The target is a peptidyl-prolyl cis-trans isomerase from Enterobacteriaceae, an enzyme that speeds the rotation of peptide bonds preceding proline.

Target sequence: MLAPHSSEQDAKMVTFHTNHGDIVIKTFDDKAPETVKNFLDYCREGFYDNTIFHRVINGFMIQGGGFEPGMKQKATKSPIQNEANNGLKNTRGTLAMARTQAPHSATAQFFINVVDNDFLNFSGESLQGWGYCVFAEVVEGMDVVDKIKAVATGRSGMHQDVPKDDVIIKSVTVSE

The starting design is a helical minibinder of 74 residues: MSPTAREVFEIRKEAAMERLGLGEEEAEKYANEILNTEDGAMRVEYAKKLGEEKLDEKVERIEEYAVEYVKKNR

Computed backbone of the complex, before any changes:
């Protein structure tokens, strides 16, 4: 019999089924526990189904998880605490939470680093130093991410760097 | 030396006053709404990645589009 409150093996794999192919990620449950819980809750509710990577910048990152086709922003749950002080770095292939200028404001949006972005890393508990919380990494389908980063982009209203042809997360599966 | 988030906010508030003709209270409200979006925050971070010598110049360039857009939707 397991001891009370012992950890079970955490959910480790999430697959984004995109119209450009599958992207498989592994979550860092021990390093970003509240962030991963929040992300997996959105995944399991189907929140990310039919959402787009609405902002794509080759040489930087691809960002999604907040909009449906037509730039229709989805309503989110309450923001979470920033866990960027977890020692994980914003390196190529890692996923981090997007947020406003307020350090503790992440909800559903995330981005995938397509290069190392050290300037996004935690450096201190200040407005400028909190950085962006890495909570996962791509383990399969980085070639799919590399295709997405290079798609043609343009302006859509106030939004820049918007793929001209939608890059859609059709569905998300969570596996153990 | 990179400007603080407070300095970035003040520059945006001032730009709203200058470009949109807003009073200080309305400019402050506008600057808060623009700065408090995920896309806006990542715009500031992208300027850092480009290695720009003066963040103020990049912030102004980024904001110019948003200011003109708000003007059309006023």
């Amino acid at each position: 019999m397991l001891a009370p409150h012992s950890s079970e093996q955490d959910a480790k794999m999430v697959t984004f089924h995109t119209n450009h192919g599958d992207i498989v990620i592994k979550t860092f449950d021990d390093k970003a526990p509240e962030t991963v819980k929040n992300f997996l809750d959105y995944c399991r509710e189907g929140f990310y189904d039919n959402t787009i990577f609405h902002r794509v910048i080759n040489g930087f990152m691809i960002q999604g998880g907040g909009f449906e086709p037509g730039m229709k922003q989805k309503a989110t749950k309450s923001p979470i605490q920033n866990e960027a002080n977890n020692g994980l770095k914003n390196t190529r292939g890692t996923l981090a939470m997007a947020r406003t200028q307020a350090p503790h404001s992440a909800t559903a949006q995330f981005f995938i680093n397509v290069v190392d972005n050290d300037f996004l890393n935690f450096s201190g508990e200040s407005l400028q130093g909190w950085g962006y919380c890495v909570f996962a990494e791509v383990v399969e389908g980085m070639d799919v991410v590399d295709k997405i980063k290079a798609v043609a982009t343009g302006r859509s209203g106030m939004h820049q760097d918007v793929p001209k042809d939608d890059v859609i997360i059709k569905s998300v599966t969570v596996s153990e | 030396m990179s400007p603080t988030a407070r300095e970035v906010f003040e520059i945006r508030k001032e730009a709203a006053m200058e470009r949109l003709g807003l009073g200080e209270e309305e400019a402050e409200k506008y600057a808060n709404e623009i700065l408090n979006t995920e896309d806006g925050a990542m715009r500031v971070e992208y300027a850092k990645k480009l290695g720009e010598e003066k963040l103020d110049e990049k912030v102004e360039r980024i904001e110019e589009y948003a200011v003109e857009y708000v003007k059309k939707n006023r």

The site combines a hydrophobic patch, including the target's Ile57, Phe60, Phe119, Leu120 and Tyr132, with polar residues such as His54 and Gln63 and a loop running from Arg155 to Asp161. The binder faces it mainly with its third and fourth helices.

Every structure and binding outcome here comes from prediction, and none has been measured. Each mutant is built from, and compared with, the template: the best design so far.

Q: What does M42I/Y46K do to the starting design?

A: The binder's Met42 rests against the target's Phe60, Met61 and Tyr132, and its Tyr46 against Ile57 and Phe60. The pair is computed to be unfavorable, and no reliable binding pose emerges. A branched isoleucine may fit poorly, or a charged lysine may be unwelcome on this hydrophobic patch; their effects cannot be separated.

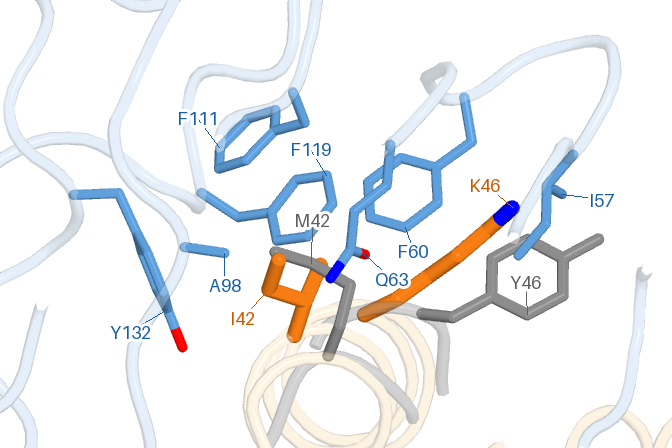
M42I/Y46K near Ile57, Phe60 and Tyr132, with old side chains in gray, new ones in orange and target residues in blue. Only one of the repeated predictions is pictured each time, with dashes for its possible hydrogen bonds; a bond that most other predictions lack is treated as absent in the text.

Q: What happens when Y69F removes a hydroxyl?

A: Tyr69, on the binder's fourth helix, lies against the target's Gly157 and Met158. The prediction is essentially unchanged, so the template stays. Phenylalanine keeps the Met158 contact, although both it and the binder's Tyr65 lose touch with Gly157. The hydroxyl seems to contribute little.

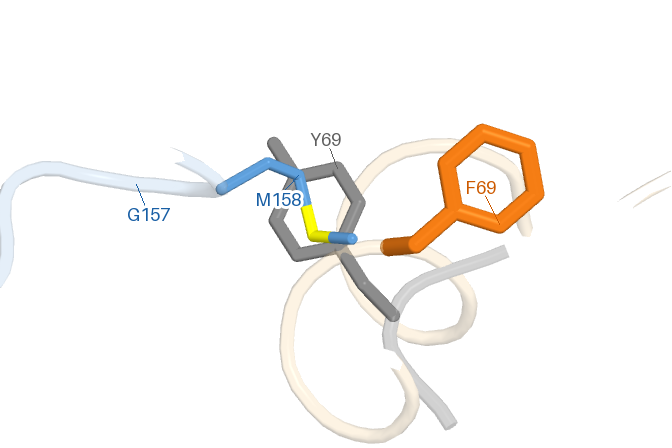
Y69F beside the target's Gly157 and Met158.

Q: How does T37N fare in the loop before the third helix?

A: The binder's Thr37 only grazes the target's Arg99 and Thr100. The mutant comes out behind in the prediction and cannot be placed with confidence. Such light contacts do not explain the loss.

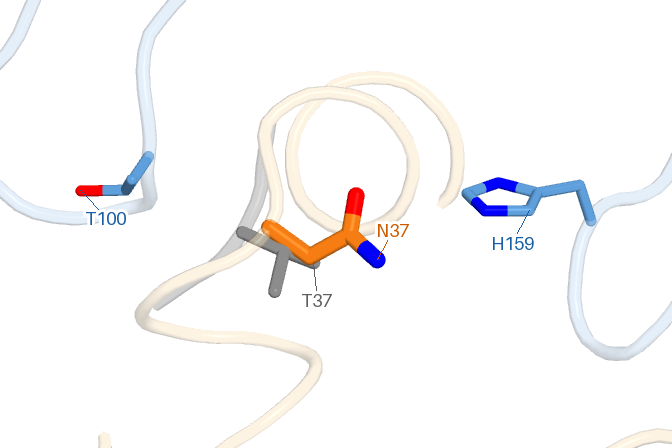
T37N with the target's Thr100 and His159.

Q: And the longer amide, T37Q?

A: This replaces the same threonine at the edge of the interface. It too is computed to be unfavorable, with an uncertain pose. Since both amides do worse, the small, branched threonine may help shape the binder's loop.

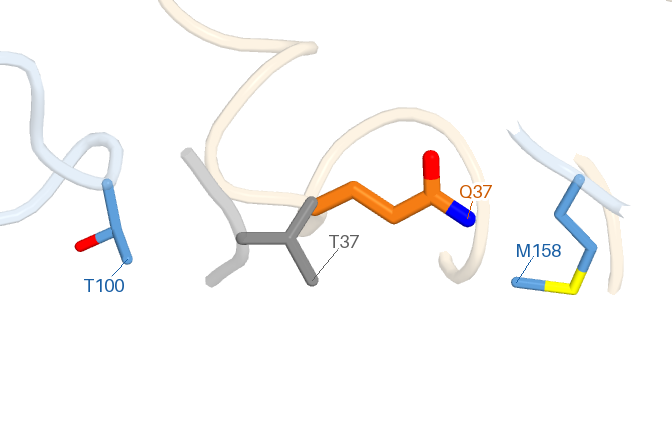
T37Q with the target's Thr100 and Met158.

Q: What comes of Y65Q/K72E on the fourth helix?

A: The binder's Tyr65 lies against the target's Arg155, Gly157 and Met158, hydrogen bonding to the backbone of the latter two. Lys72 has no consistent partner. This mutant comes out far ahead in the prediction and becomes the template.

The new residues make only light contact, Gln65 with the target's Met158 and Gln160, and Glu72 with Gly157 and Met158. The gains appear elsewhere: the binder's Arg61 forms a salt bridge with the target's Asp161, Glu64 meets Arg155, and Leu35 makes a backbone-to-backbone hydrogen bond with Gln101. Losing the bulky ring or reversing the charge may let the binder settle differently, but neither replacement can claim the credit alone.

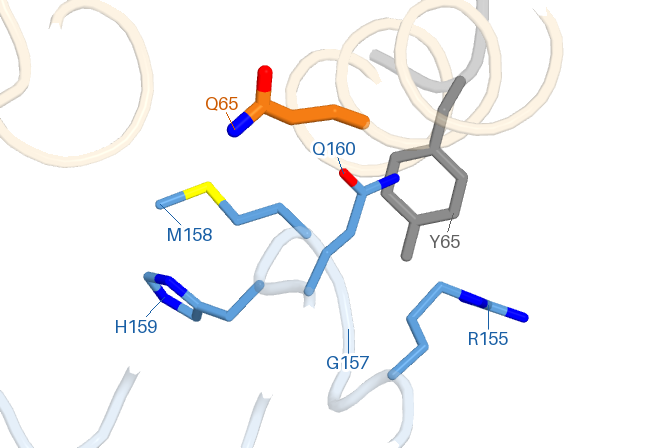
Y65Q beside the target's loop, including Arg155, Met158 and Gln160.

Q: What about adding aromatic rings with L35Y/K49F?

A: Leu35, on the binder's second helix, touches and hydrogen bonds to the target's Gln101. The binder's Lys49 lies along Phe60 and Phe119 and hydrogen bonds to Asn117 and the Gly59 backbone. The pair is computed to be strongly unfavorable, leaving no dependable pose. Lysine offers a hydrocarbon stem and a hydrogen-bonding tip, and phenylalanine cannot replace the tip. Tyrosine might also crowd position 35.

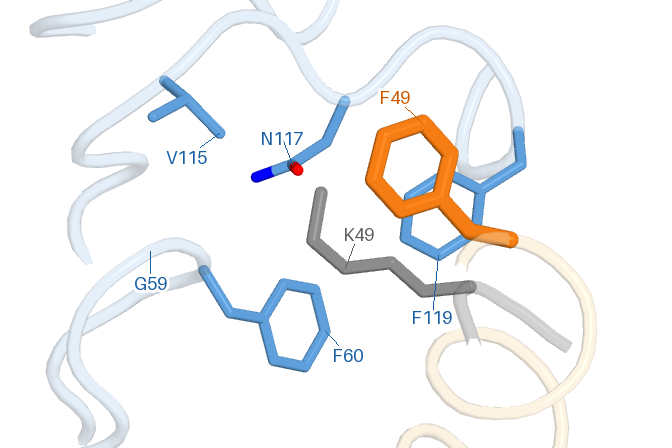
K49F among the target's Gly59, Phe60, Asn117 and Phe119.

Q: What follows from trimming a side chain with E64A?

A: The binder's Glu64 lies against the target's Arg155 and forms a salt bridge with it. The mutant falls far behind in the prediction. Alanine makes no lasting contact, and the binder also loses hydrogen bonds from Leu35 to Gln101 and Arg61 to Gln160, plus Lys48's contact with Phe119. The salt bridge probably helps position the whole binder.

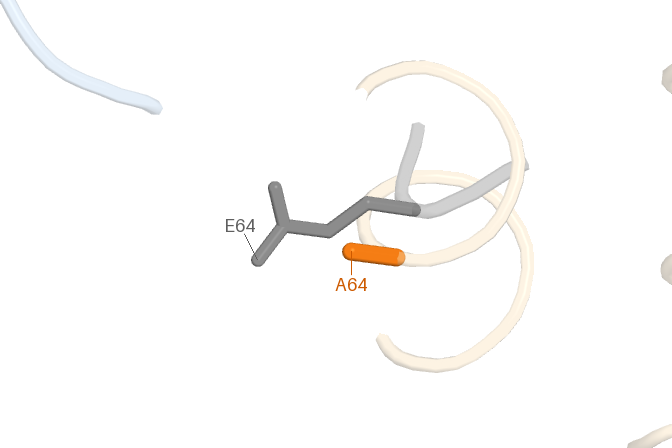
E64A, with the old binder laid onto the new pose and no target residue close enough to draw.

Q: How does the charge reversal E45R turn out?

A: Glu45, on the binder's third helix, sits against the target's Leu120 and Tyr132 and hydrogen bonds to that tyrosine. Arginine is computed to be highly unfavorable, and the pose becomes uncertain. Its longer side chain cannot accept a hydrogen bond as glutamate does, and may not fit the space.

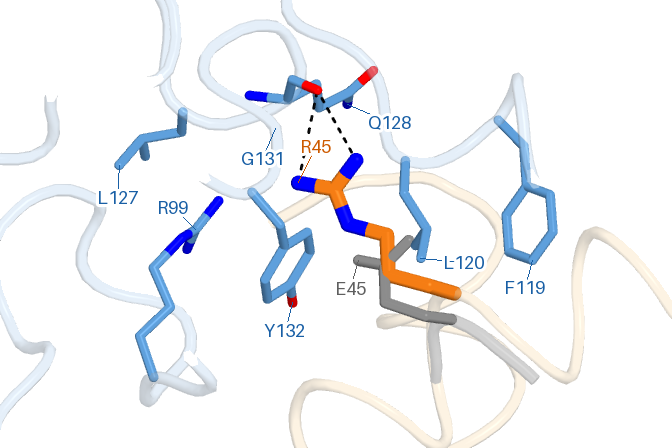
E45R near the target's Phe119, Leu120 and Tyr132.

Q: What if D39N/E45I neutralizes two acids?

A: The binder's Asp39 hydrogen bonds to the target's His54, Gln63 and His159, while Glu45 bonds to Tyr132. The prediction puts this mutant far behind, without a trustworthy pose. Asparagine swaps an acceptor oxygen for a donor group, and isoleucine has no polar tip. Either could disrupt those bonds.

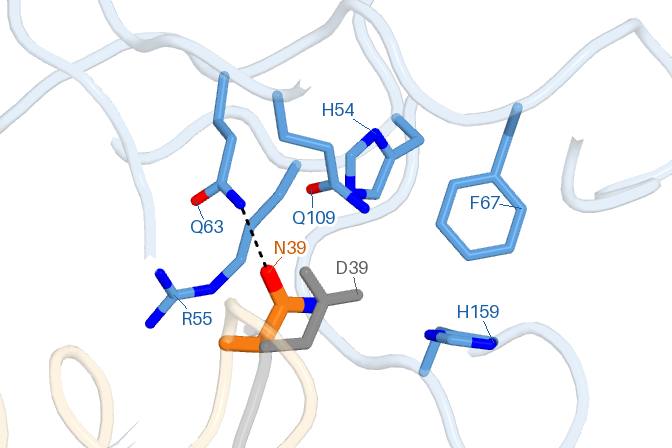
D39N among the target's His54, Gln63 and His159.

Q: How does D39E/E72Q compare?

A: This lengthens the binder's Asp39, the partner of the target's His54, Gln63 and His159, and neutralizes Glu72, which brushes Gly157 and Met158. The combination is computed to be very unfavorable. Glu39 keeps the His54 bond but trades Gln63 and His159 for Gln109, Arg55 and Phe67, while Gln72 has no stable contact. The binder's Glu45 also loses its bond to Tyr132. The longer acid may shift the helix, though position 72 could share the blame.

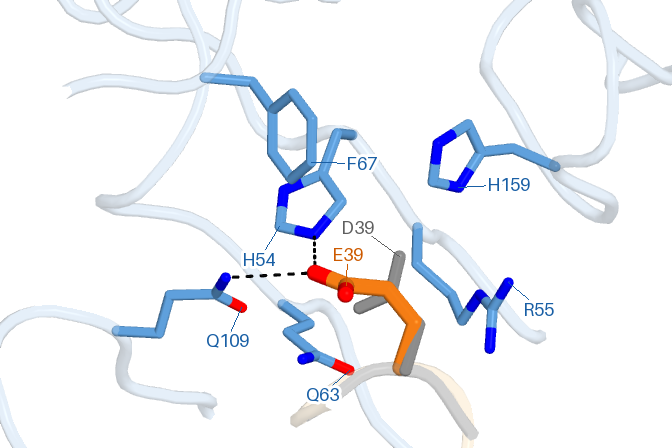
D39E with the target's His54, Arg55, Gln63, Gln109 and His159.

Q: Where does R61L/E72T land?

A: The binder's Arg61 forms a salt bridge with the target's Asp161 and a backbone hydrogen bond with Gln160; Glu72 lightly touches the same loop. The mutant lands far behind in the prediction. Neither new residue holds a contact, and the binder's Glu68 loses Gly157 and Met158. The fourth helix appears to loosen its grip, possibly through either replacement.

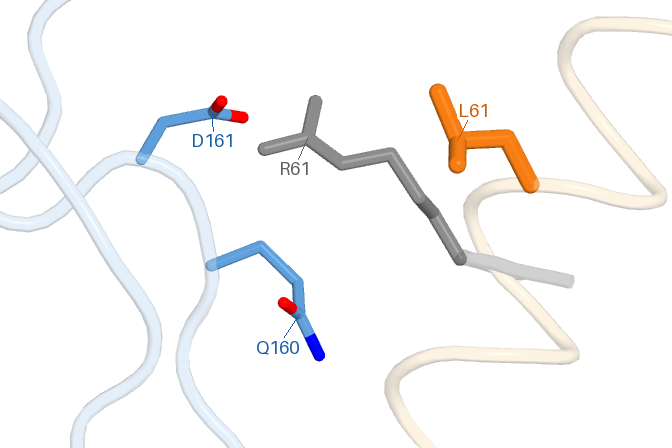
R61L beside the target's Gln160 and Asp161.

Q: What does E72V do by itself?

A: The binder's Glu72 just skims the target's Gly157 and Met158. Valine is computed to be strongly unfavorable, and no convincing pose is found. The old contacts hardly explain so large an effect; glutamate's charge or greater preference for helices may matter. Position 72 could therefore account for much of the loss in the previous two mutants.

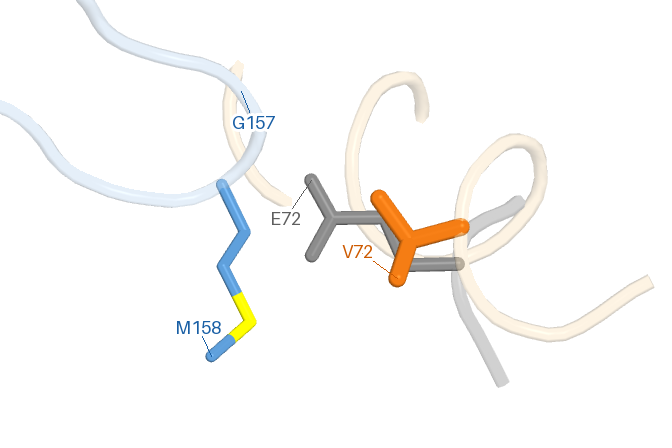
E72V laid onto the earlier design's pose, near the target's Gly157 and Met158.

Q: What is the result of E38A/E72R?

A: Glu38, early in the binder's third helix, lies against the target's Ala98, Arg99 and Gln109, while Glu72 sits by Gly157 and Met158. This pair comes out far behind in the prediction. Ala38 keeps Ala98 and Arg99 but loses Gln109, Arg72 finds no regular partner, and the binder's Leu35 parts from Gln101. Both replacements make the binder more positive, which may suit this site poorly, but their shares are unknown.

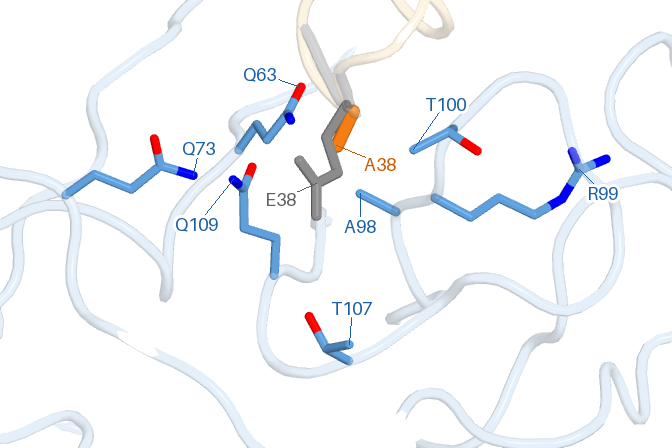
E38A near the target's Ala98, Arg99 and Gln109.

Q: How does R43M play out?

A: In the template, the binder's Arg43 hydrogen bonds to the target's Gln160 and forms a salt bridge with Asp161, but also sits near the positively charged Arg55. Methionine is computed to be favorable, and this mutant becomes the template. Met43 only brushes Arg55 and Gln160, while the binder's Glu72 settles against Gly157. Relief from repulsion plausibly outweighs the lost bonds, especially as the binder's Arg61 still pairs with Asp161.

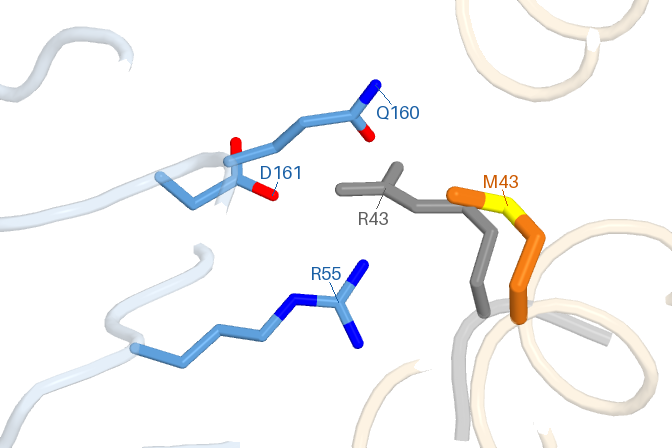
R43M with the target's Arg55, Gln160 and Asp161.

Q: What does reversing a charge with E38R bring?

A: The binder's Glu38 still rests against the target's Ala98, Arg99 and Gln109. The mutant comes out far behind in the prediction. Arginine keeps those neighbors, adds Thr100, and hydrogen bonds to Thr107 and the Ser105 backbone. However, the binder's Lys48 loses Phe119 and its Glu72 loses Gly157. A larger, positive side chain near Arg99 may displace the binder despite the added contacts.

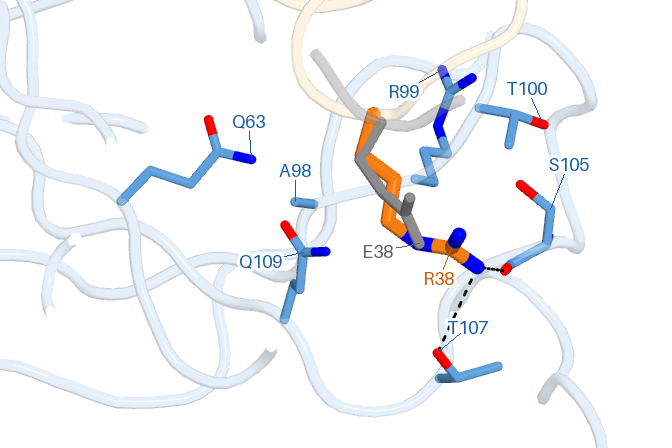
E38R near the target's Arg99, Ser105, Thr107 and Gln109.

The best design overall carries R43M/Y65Q/K72E. It comes out far ahead of the start in the prediction, with a confidently modelled interface.

Final sequence: MSPTAREVFEIRKEAAMERLGLGEEEAEKYANEILNTEDGAMMVEYAKKLGEEKLDEKVERIEEQAVEYVKENR

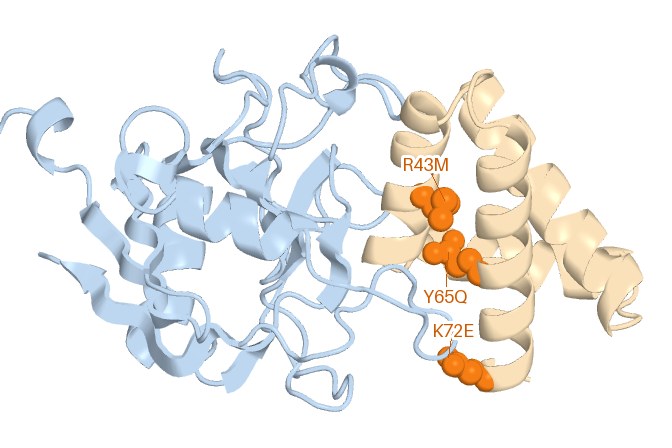
The final complex, with the target in pale blue, the binder in pale orange and side chains that differ from the start as orange spheres.

For this target, the predictions favor a third helix that lays the binder's Met42 and Tyr46 over the patch around the target's Phe60, flanked by the long, polar-tipped Glu45 and Lys49. The binder's short Asp39 suits the target's His54, Gln63 and His159. Of these positions, only 45 was changed alone, so the others are less certain. Nearby, the predictions prefer Thr37 to an amide, Glu38 to arginine, and neutral Met43 to a positive charge facing the target's Arg55.

On the fourth helix, they favor an acid at 64 for the target's Arg155, Arg61 for its Asp161, and Gln65 together with Glu72 along that loop. Position 69 accepts either tyrosine or phenylalanine. They weigh against arginine at 38, 43 or 45, against giving up Glu64 or Glu72, and against judging a replacement by its own contacts without checking the rest of the interface.